# CDR mutations in a nanobody against a Rap1a immunity protein domain

A single tyrosine gives this binding site much of its character. It sits in a loop of the target, a Rap1a immunity protein domain-containing protein from Rhodobacterales, and the first and third CDR loops of the starting nanobody both lie against it. Everything said here about structure and binding was computed by a structure prediction model that scored the interface; nothing was measured.

Target sequence: MAVTGLAICPQVSLAEGFTGKDFSAWPVESQDSFIQTSVTMAGVVLTQLQPEKSTCIDKWYIGEGRRAERDAYIRETIIAYSNFHPSGTLLAILVEACGSLK

Starting nanobody sequence: QVQLVESGGGLAQAGGSLRLSCAASGRILPNDIMAWFRQPPGKEREFVAAGEWLYDITYYADSVKGRFTISRDNAKNTVYLQMNSLKPEDTAVYYCAAAKPPDSLSEDEFDYWGQGTQVTVSS

Structure prediction before any mutation:
């Protein structure tokens, strides 16, 4: 049996957190509220730190009437990443859309 | 559905450099892991390097650390492996691979693979 050598941590025995699987079991209205509140909060935080990214997120999420399309994309992605925290998946999507937040 | 295509392989002299490219099509998120593996002649495929670009975390096999650099161009959806100070033991078929964030960097955690590109380093 070969040693993995570069494991990201071979054991996570007792940790349980909020995941895409948990999110997928929510009513759609709760899923929608989570998505909208989370994107809004990211925008608010970034207004102070990186205002150009806040502007990008607003344009991406709401611009040209694409909100429903963006909600669907975010929801489907969170569900596909079923073992990961939905906020982490959502952050990755915002970085995909608007670039690094560093 | 992700497809990966490697390029940039070829013949190099010991001490030389090559840069491999892996063009990804389909949906790759910044927190996904992109990795390079290699299969030396007559040996099992082994890990070379990996990275995720949400937090800019990279990983290297000890045998290549300091000589190889993994990087990504998000605009082109392309991952690179810059290989410097090449040695004959770097001779291998190099494979690009991708996965949603895995628990380890073993090859069985990777869902998508390219077809490979040959790198040959002469002494």

Residues are numbered sequentially along each chain as shown, not by an antibody scheme. The tyrosine is Tyr81. Beside it lie the loop residues Ser82, Asn83 and Phe84, a helical face containing Leu91, Ala92, Val95 and Glu96, and Lys102 near the C-terminus. In the starting model, the binder's Leu29, Asp32, Lys100 and Pro101 met Tyr81, Leu54 covered part of the helix, and Asp56 formed a salt bridge with Lys102. Mutations were tested one set at a time, each on the running best.

## I33L + P101N

Ile33, in CDR1, had no steady contact with the target. Pro101, in CDR3, packed on the target's Tyr81 and Phe84. When I33L + P101N went into the binder, predicted affinity for the target rose, and the mutant became the running best. The pose shifted. The Asn101 side chain hydrogen-bonded to Ser82 and to the backbone of Ser82 and Asn83, while its own backbone bonded to Asn83. A polar amide probably suits this polar loop better than proline, although I33L was not tested separately.

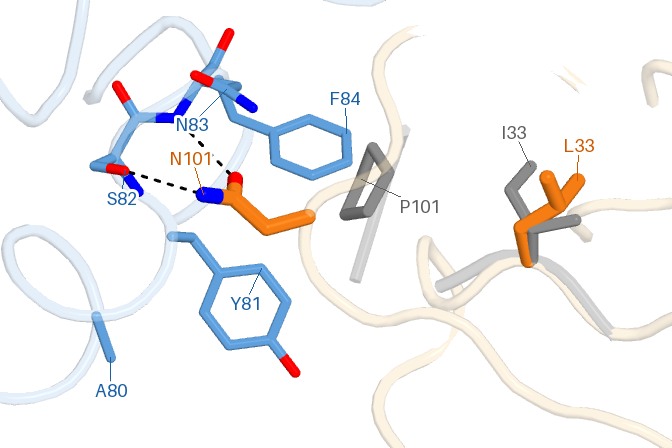
Close-up of I33L + P101N, with the old binder laid onto the new pose: old side chains gray, new ones orange, and target residues Ala80, Tyr81, Ser82, Asn83 and Phe84 blue. These views use one predicted model apiece and draw its polar contacts as dashes; only those that persist from model to model count as bonds in the text.

## P30W

Pro30, in CDR1, packed on Ala92 and Val95 of the target helix. With P30W in place, the running best was predicted to remain the better binder of the target, by a wide margin, and it was kept. The model gave no reliable placement for the mutant, so Trp30 has no contacts to report. Tryptophan is far bulkier than proline and may simply have been too large here.

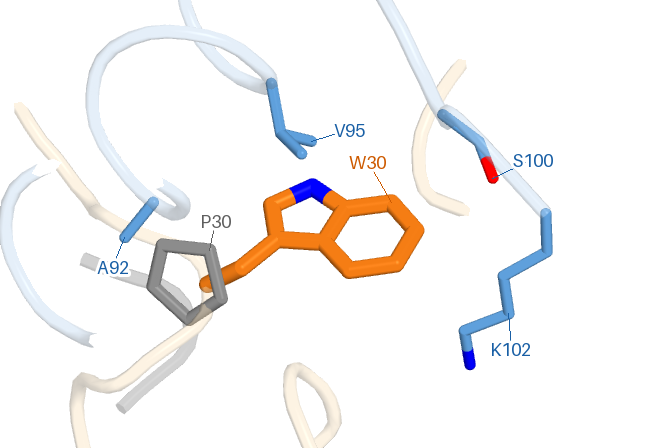
Close-up of P30W with target residues Ala92, Val95, Ser100 and Lys102.

## L54P + D103Y

Leu54, in CDR2, packed on the target's Leu91 and Ala92. Asp103, in CDR3, hydrogen-bonded to Asn83. The modelled interaction between the target and the L54P + D103Y mutant suffered severely, and the running best stood. Neither new residue could be placed with confidence. Proline offers less nonpolar surface than leucine, which may have weakened the hold on the helix, but the two mutations cannot be separated.

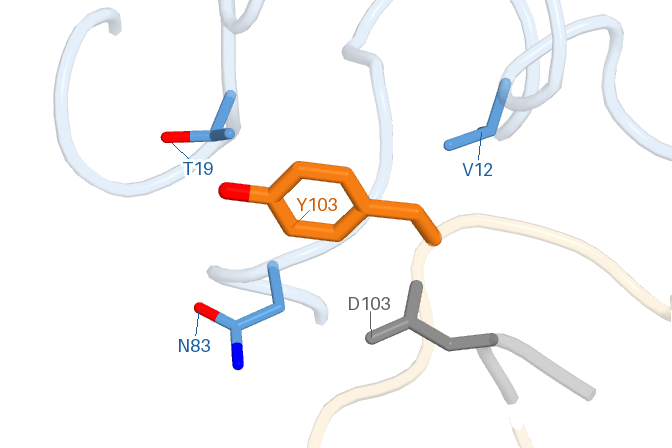
Close-up of D103Y with target residues Val12, Thr19 and Asn83.

## P30R + P102G + D103Y

Pro30 still packed on Ala92 and Val95, Pro102 in CDR3 packed on Phe84, and Asp103 hydrogen-bonded to Asn83. When P30R + P102G + D103Y went into the binder, predicted affinity for the target fell steeply, so the running best was unchanged. No dependable pose emerged. Arginine would bring a positive charge to a nonpolar patch and glycine would remove the contact with Phe84; either could have contributed, as could D103Y.

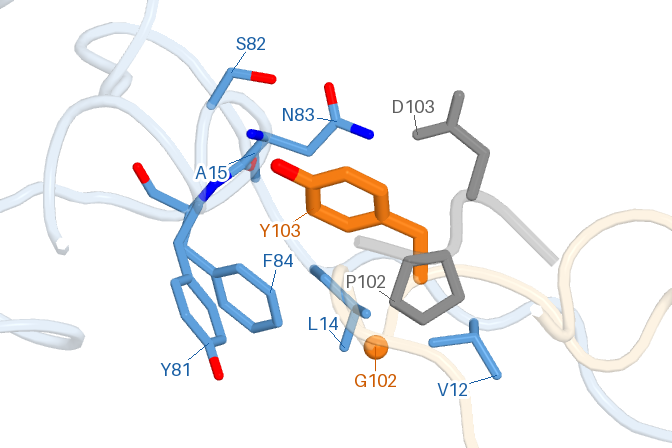
Close-up of P102G + D103Y, laid onto the earlier design's pose, with target residues Val12, Leu14, Ala15, Tyr81, Ser82, Asn83 and Phe84.

## I28S + Y59S

Ile28, in CDR1, made no steady contact with the target, whereas Tyr59, in CDR2, packed on Pro10. With I28S + Y59S in place, the running best was predicted to be much the better binder of the target, and it was retained. The mutant's interface was not resolved. Serine is too small to replace the tyrosine ring against Pro10, a plausible part of the loss, though I28S may have mattered too.

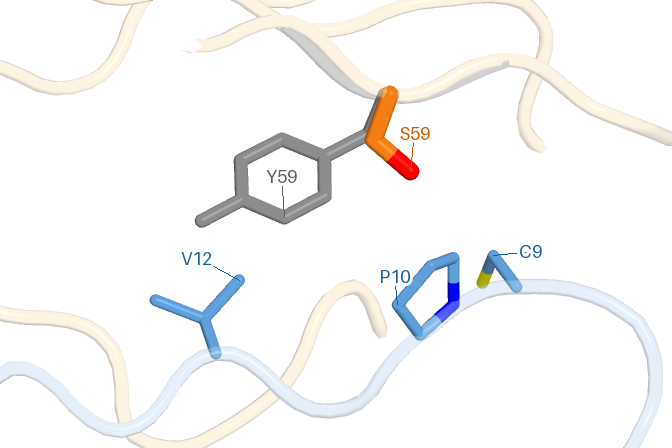
Close-up of Y59S, laid onto the earlier design's pose, with target residues Cys9, Pro10 and Val12.

## Y59E + N101D

Tyr59 packed on Pro10. Asn101 packed on Tyr81 and Asn83 and held its hydrogen bonds to Ser82 and Asn83. The predicted interaction between the target and the Y59E + N101D mutant suffered clearly, and the running best did not change. The model was unsure where either new residue lay. Both mutations introduced a negative charge, which may suit these neutral surroundings poorly; their shares of the loss are unknown.

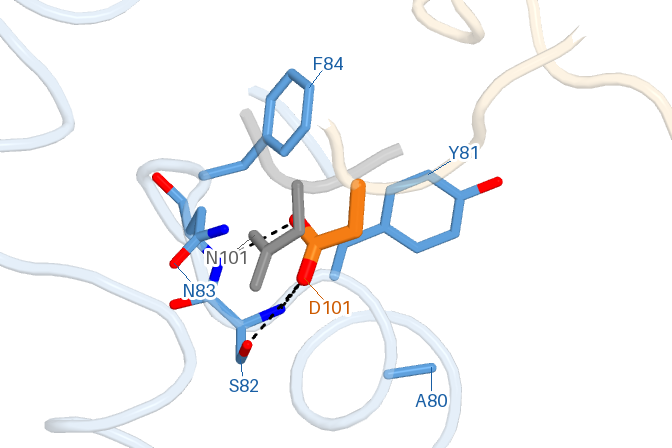
Close-up of N101D with target residues Ala80, Tyr81, Ser82, Asn83 and Phe84.

## L29T + Y59V

Leu29, in CDR1, packed on the target's Tyr81 and Glu96, and Tyr59 packed on Pro10. When L29T + Y59V went into the binder, predicted affinity for the target fell sharply, leaving the running best in place. The resulting contacts could not be read. Both replacements were smaller than the originals, so lost packing is a reasonable suspicion, without showing which position mattered more.

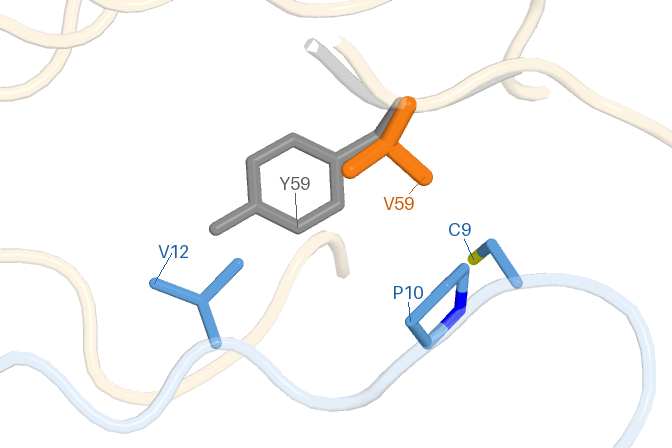
Close-up of Y59V, laid onto the earlier design's pose, with target residues Cys9, Pro10 and Val12.

## D32G + L54F

Asp32, in CDR1, hydrogen-bonded to Tyr81 and packed on it. Leu54 packed on Leu91 and Ala92. With D32G + L54F in place, the running best was predicted to be by far the better binder of the target, and it carried on. No trustworthy arrangement was found for the mutant. Glycine has no side chain with which to hold Tyr81, a likely cost, but the bulkier Phe54 may also have been at fault.

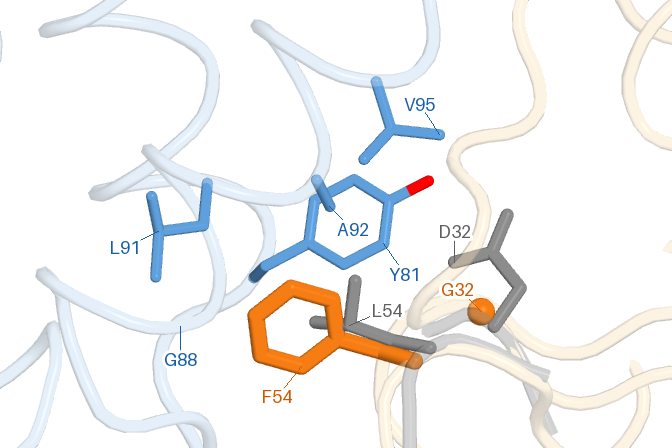
Close-up of D32G + L54F with target residues Tyr81, Gly88, Leu91, Ala92 and Val95.

## L29N + Y59A

Leu29 packed on Tyr81 and Glu96, and Tyr59 on Pro10. The modelled interaction between the target and the L29N + Y59A mutant suffered heavily, and the running best was kept. The new contacts remained undefined. Asparagine is polar where leucine had offered nonpolar surface to Tyr81, and alanine lacks the tyrosine ring; either change could account for the loss.

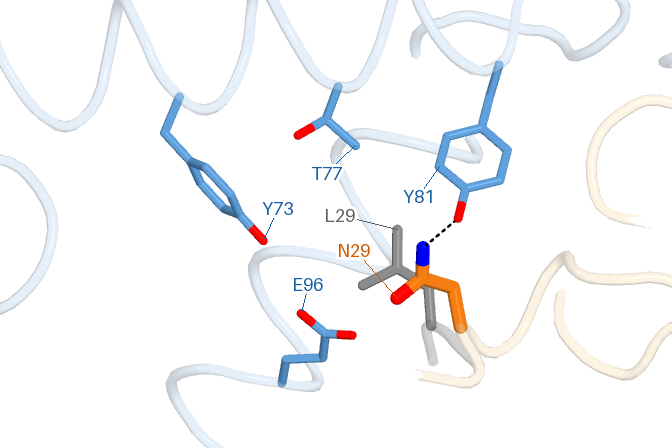
Close-up of L29N with target residues Tyr73, Thr77, Tyr81 and Glu96.

## A99R + N101P + D103Y

Ala99, in CDR3, had no steady contact with the target. Asn101 held Ser82 and Asn83 through hydrogen bonds, and Asp103 hydrogen-bonded to Asn83. When A99R + N101P + D103Y went into the binder, predicted affinity for the target dropped far below that of the running best, which therefore remained. The model did not commit to a pose. Proline has no side-chain amide to replace asparagine's bonds, but three simultaneous mutations leave the cause open.

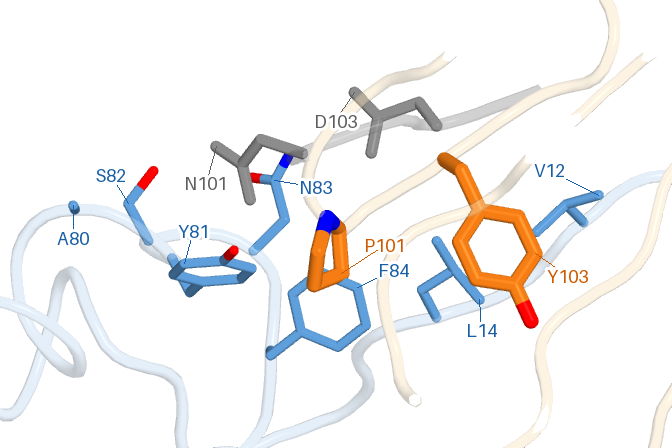
Close-up of N101P + D103Y, laid onto the earlier design's pose, with target residues Val12, Leu14, Ala80, Tyr81, Ser82, Asn83 and Phe84.

## D103M

Asp103 hydrogen-bonded to the target's Asn83. With D103M in place, the running best was predicted to be outperformed as a binder of the target, and the mutant took over that role. Met103 packed on Asn83 instead of bonding to it. Leu54 regained contact with Val95, while Leu105 lost Cys9. An uncharged, flexible side chain may fit this spot better than a carboxylate.

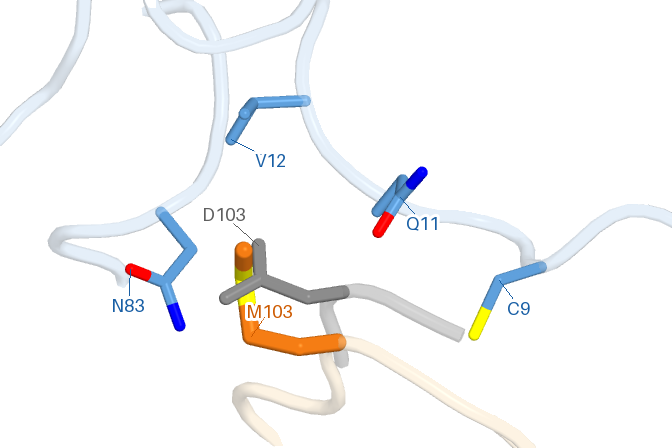
Close-up of D103M with target residues Cys9, Gln11, Val12 and Asn83.

## P30A + S106T

Pro30 packed on Ala92 and Val95, and Ser106, in CDR3, only grazed Val3. The predicted interaction between the target and the P30A + S106T mutant suffered plainly, so the running best stayed. The pose shifted: Ala30 met Glu96 instead, Thr106 had no steady contact, and Leu54 lost Val95 again. Reduced nonpolar packing on the helix may explain the result, but neither mutation was isolated.

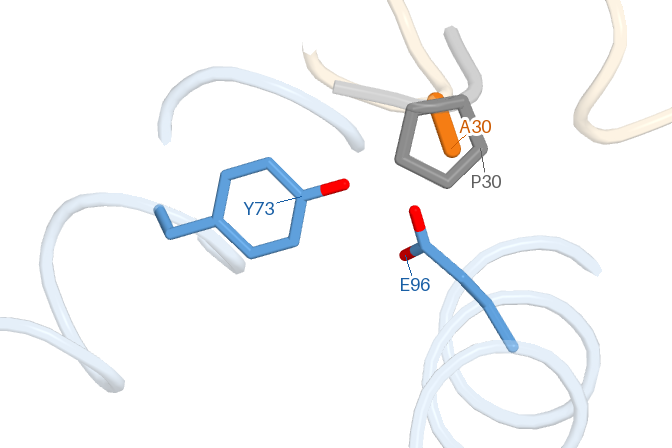
Close-up of P30A, with the old binder laid onto the new pose, and target residues Tyr73 and Glu96.

## N31F + P102S + S106D

Asn31, in CDR1, packed on Phe84 and Ala92. Pro102 packed on Phe84, and Ser106 brushed Val3. When N31F + P102S + S106D went into the binder, predicted affinity for the target rose, and the mutant became the running best. Phe31 spread over Tyr81, Phe84, Gly88, Thr89 and Ala92. Ser102 kept only a light touch on Phe84, Asp106 had no steady contact, and Met103 left Asn83. The broad aromatic surface of Phe31 is the likeliest source of the gain, though the mutations came together.

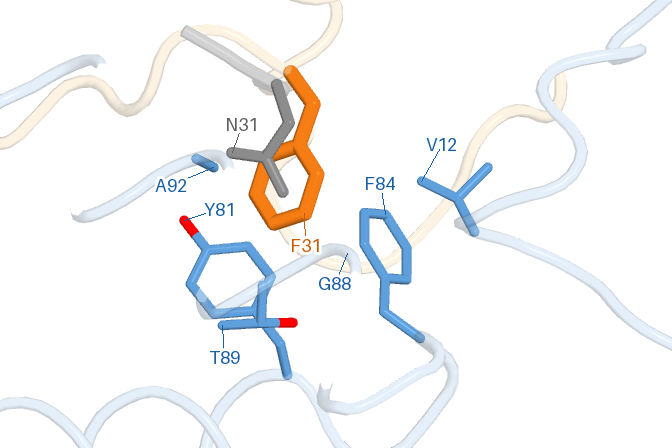
Close-up of N31F with target residues Val12, Tyr81, Phe84, Gly88, Thr89 and Ala92.

## P30S + Y59H

Pro30 packed on Ala92 and Val95, while Tyr59 by now merely skimmed Gly5. With P30S + Y59H in place, the mutant was predicted to be the better binder of the target, and it replaced the running best. Ser30 touched Ala92 and Val95 only lightly, and His59 had no steady contact. Their own contacts therefore do not explain the gain. Elsewhere, Leu29 added Ala92, and the backbones of Trp53 and Leu54 hydrogen-bonded to Lys102, which may have helped.

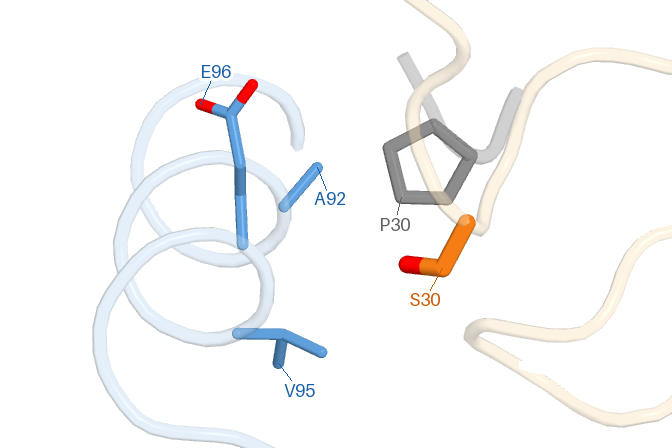
Close-up of P30S with target residues Ala92, Val95 and Glu96.

## R27L + N101F

Arg27, in CDR1, packed on and hydrogen-bonded to Tyr73 and Thr77 and formed a salt bridge with Glu96. Asn101 kept its bonds to Ser82 and Asn83. The modelled interaction between the target and the R27L + N101F mutant suffered greatly, and the running best was unchanged. Its interface could not be assigned. Leucine cannot pair with Glu96's charge and phenylalanine lacks asparagine's amide, so both may have contributed.

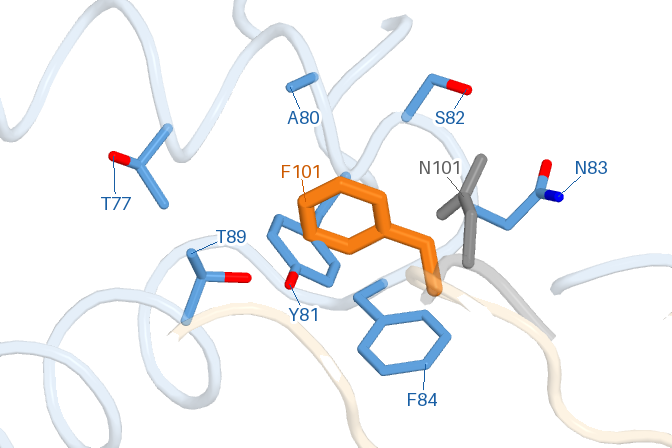
Close-up of N101F, laid onto the earlier design's pose, with target residues Thr77, Ala80, Tyr81, Ser82, Asn83, Phe84 and Thr89.

## I57S

Ile57, in CDR2, had no steady contact with the target. When I57S went into the binder, predicted affinity for the target held about level, and the running best was kept. Ser57 lightly touched Cys9 and Pro10, but the backbone bonds from Trp53 and Leu54 to Lys102 disappeared. These small changes may have offset each other.

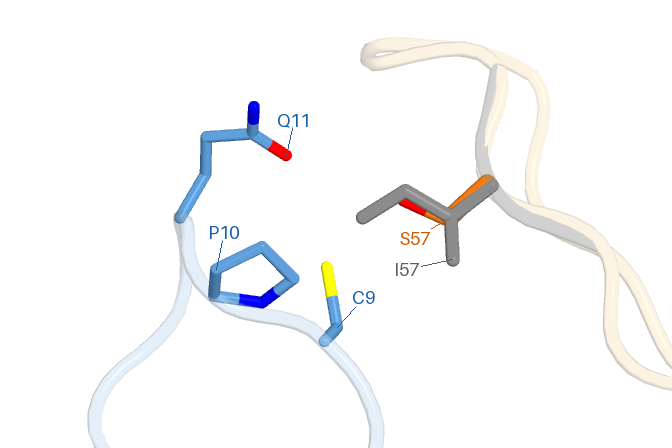
Close-up of I57S with target residues Cys9, Pro10 and Gln11.

## N101P

Asn101 packed on Tyr81 and Asn83, with side-chain and backbone hydrogen bonds to the Ser82–Asn83 stretch. With N101P in place, the running best was predicted to be far the better binder of the target, and it held its position. No pose could be trusted. Proline lacks both the side-chain amide and a backbone N–H, a probable reason for the loss. The starting design did carry Pro101, but in a different pose and sequence background.

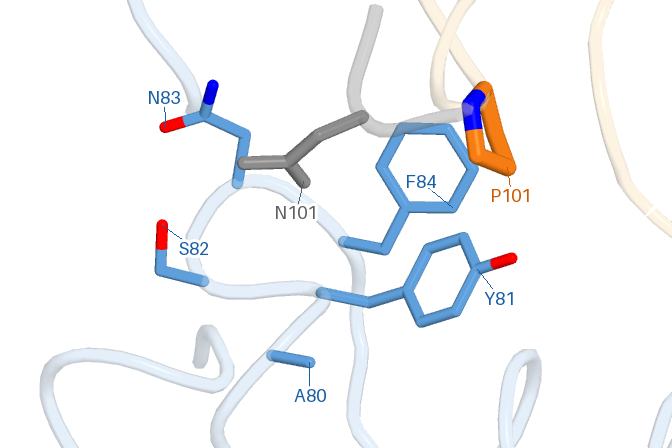
Close-up of N101P, laid onto the earlier design's pose, with target residues Ala80, Tyr81, Ser82, Asn83 and Phe84.

## R27F

Arg27 packed on and hydrogen-bonded to Tyr73 and Thr77, and paired with Glu96. The predicted interaction between the target and the R27F mutant suffered drastically, so the running best remained. The mutant's contacts were left unresolved. Phenylalanine can pack but carries no charge for Glu96, which probably made the arginine hard to replace.

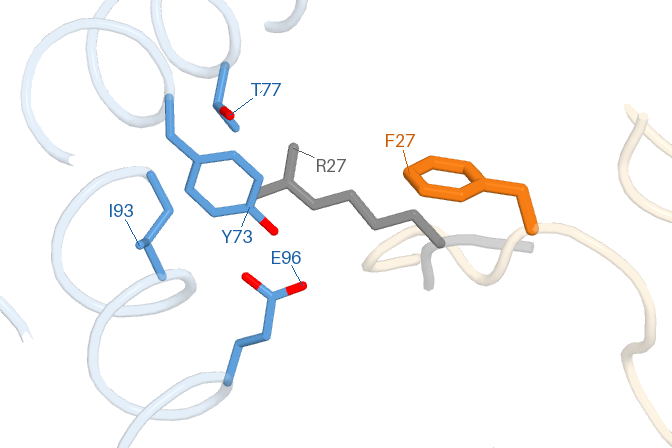
Close-up of R27F, laid onto the earlier design's pose, with target residues Tyr73, Thr77, Ile93 and Glu96.

## The final design

The overall best was the P30S + Y59H mutant, which also carried I33L, P101N, D103M, N31F, P102S and S106D. It was predicted to bind far better than the starting nanobody. In its final model, Met103 packed on Phe84 and Asp106 hydrogen-bonded to Thr4.

Final nanobody sequence: QVQLVESGGGLAQAGGSLRLSCAASGRILSFDLMAWFRQPPGKEREFVAAGEWLYDITHYADSVKGRFTISRDNAKNTVYLQMNSLKPEDTAVYYCAAAKNSMSLDEDEFDYWGQGTQVTVSS

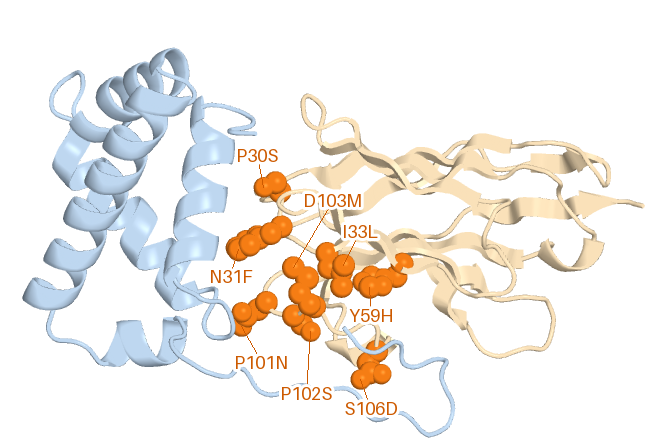
The whole final complex, with the target pale blue, the binder pale orange, and the side chains that differ from the start shown as orange spheres.

## What this target wants from a binder

The predictions favor a positively charged, hydrogen-bonding side chain at position 27, facing Tyr73, Thr77 and Glu96. Arginine met that need, and R27F alone was very costly. At position 101 they favor asparagine against Ser82 and Asn83; in the improved background, proline alone undid much of the predicted binding, and aspartate and phenylalanine fared poorly in combinations.

Around Tyr81 and the helix, nonpolar surface appears useful: leucine at 29 and 54, and probably phenylalanine at 31. Asp32 also seems worth keeping for its bond to Tyr81. The support at these four positions comes only from combined mutations. Asp56, paired with Lys102, and Lys100, bonded to Tyr81, were never varied, so their importance rests on contacts alone.

Position 103 favored methionine over aspartate, while tyrosine appeared only in combinations that failed in the model. Position 30 is best kept free of tryptophan; serine was accepted alongside Y59H, but the poor result of P30A + S106T means that small size alone is no guarantee. At position 59, histidine was accepted with P30S, whereas serine, glutamate, valine and alanine all appeared in losing combinations, so its preference remains unsettled. Position 57 tolerated serine without clear benefit.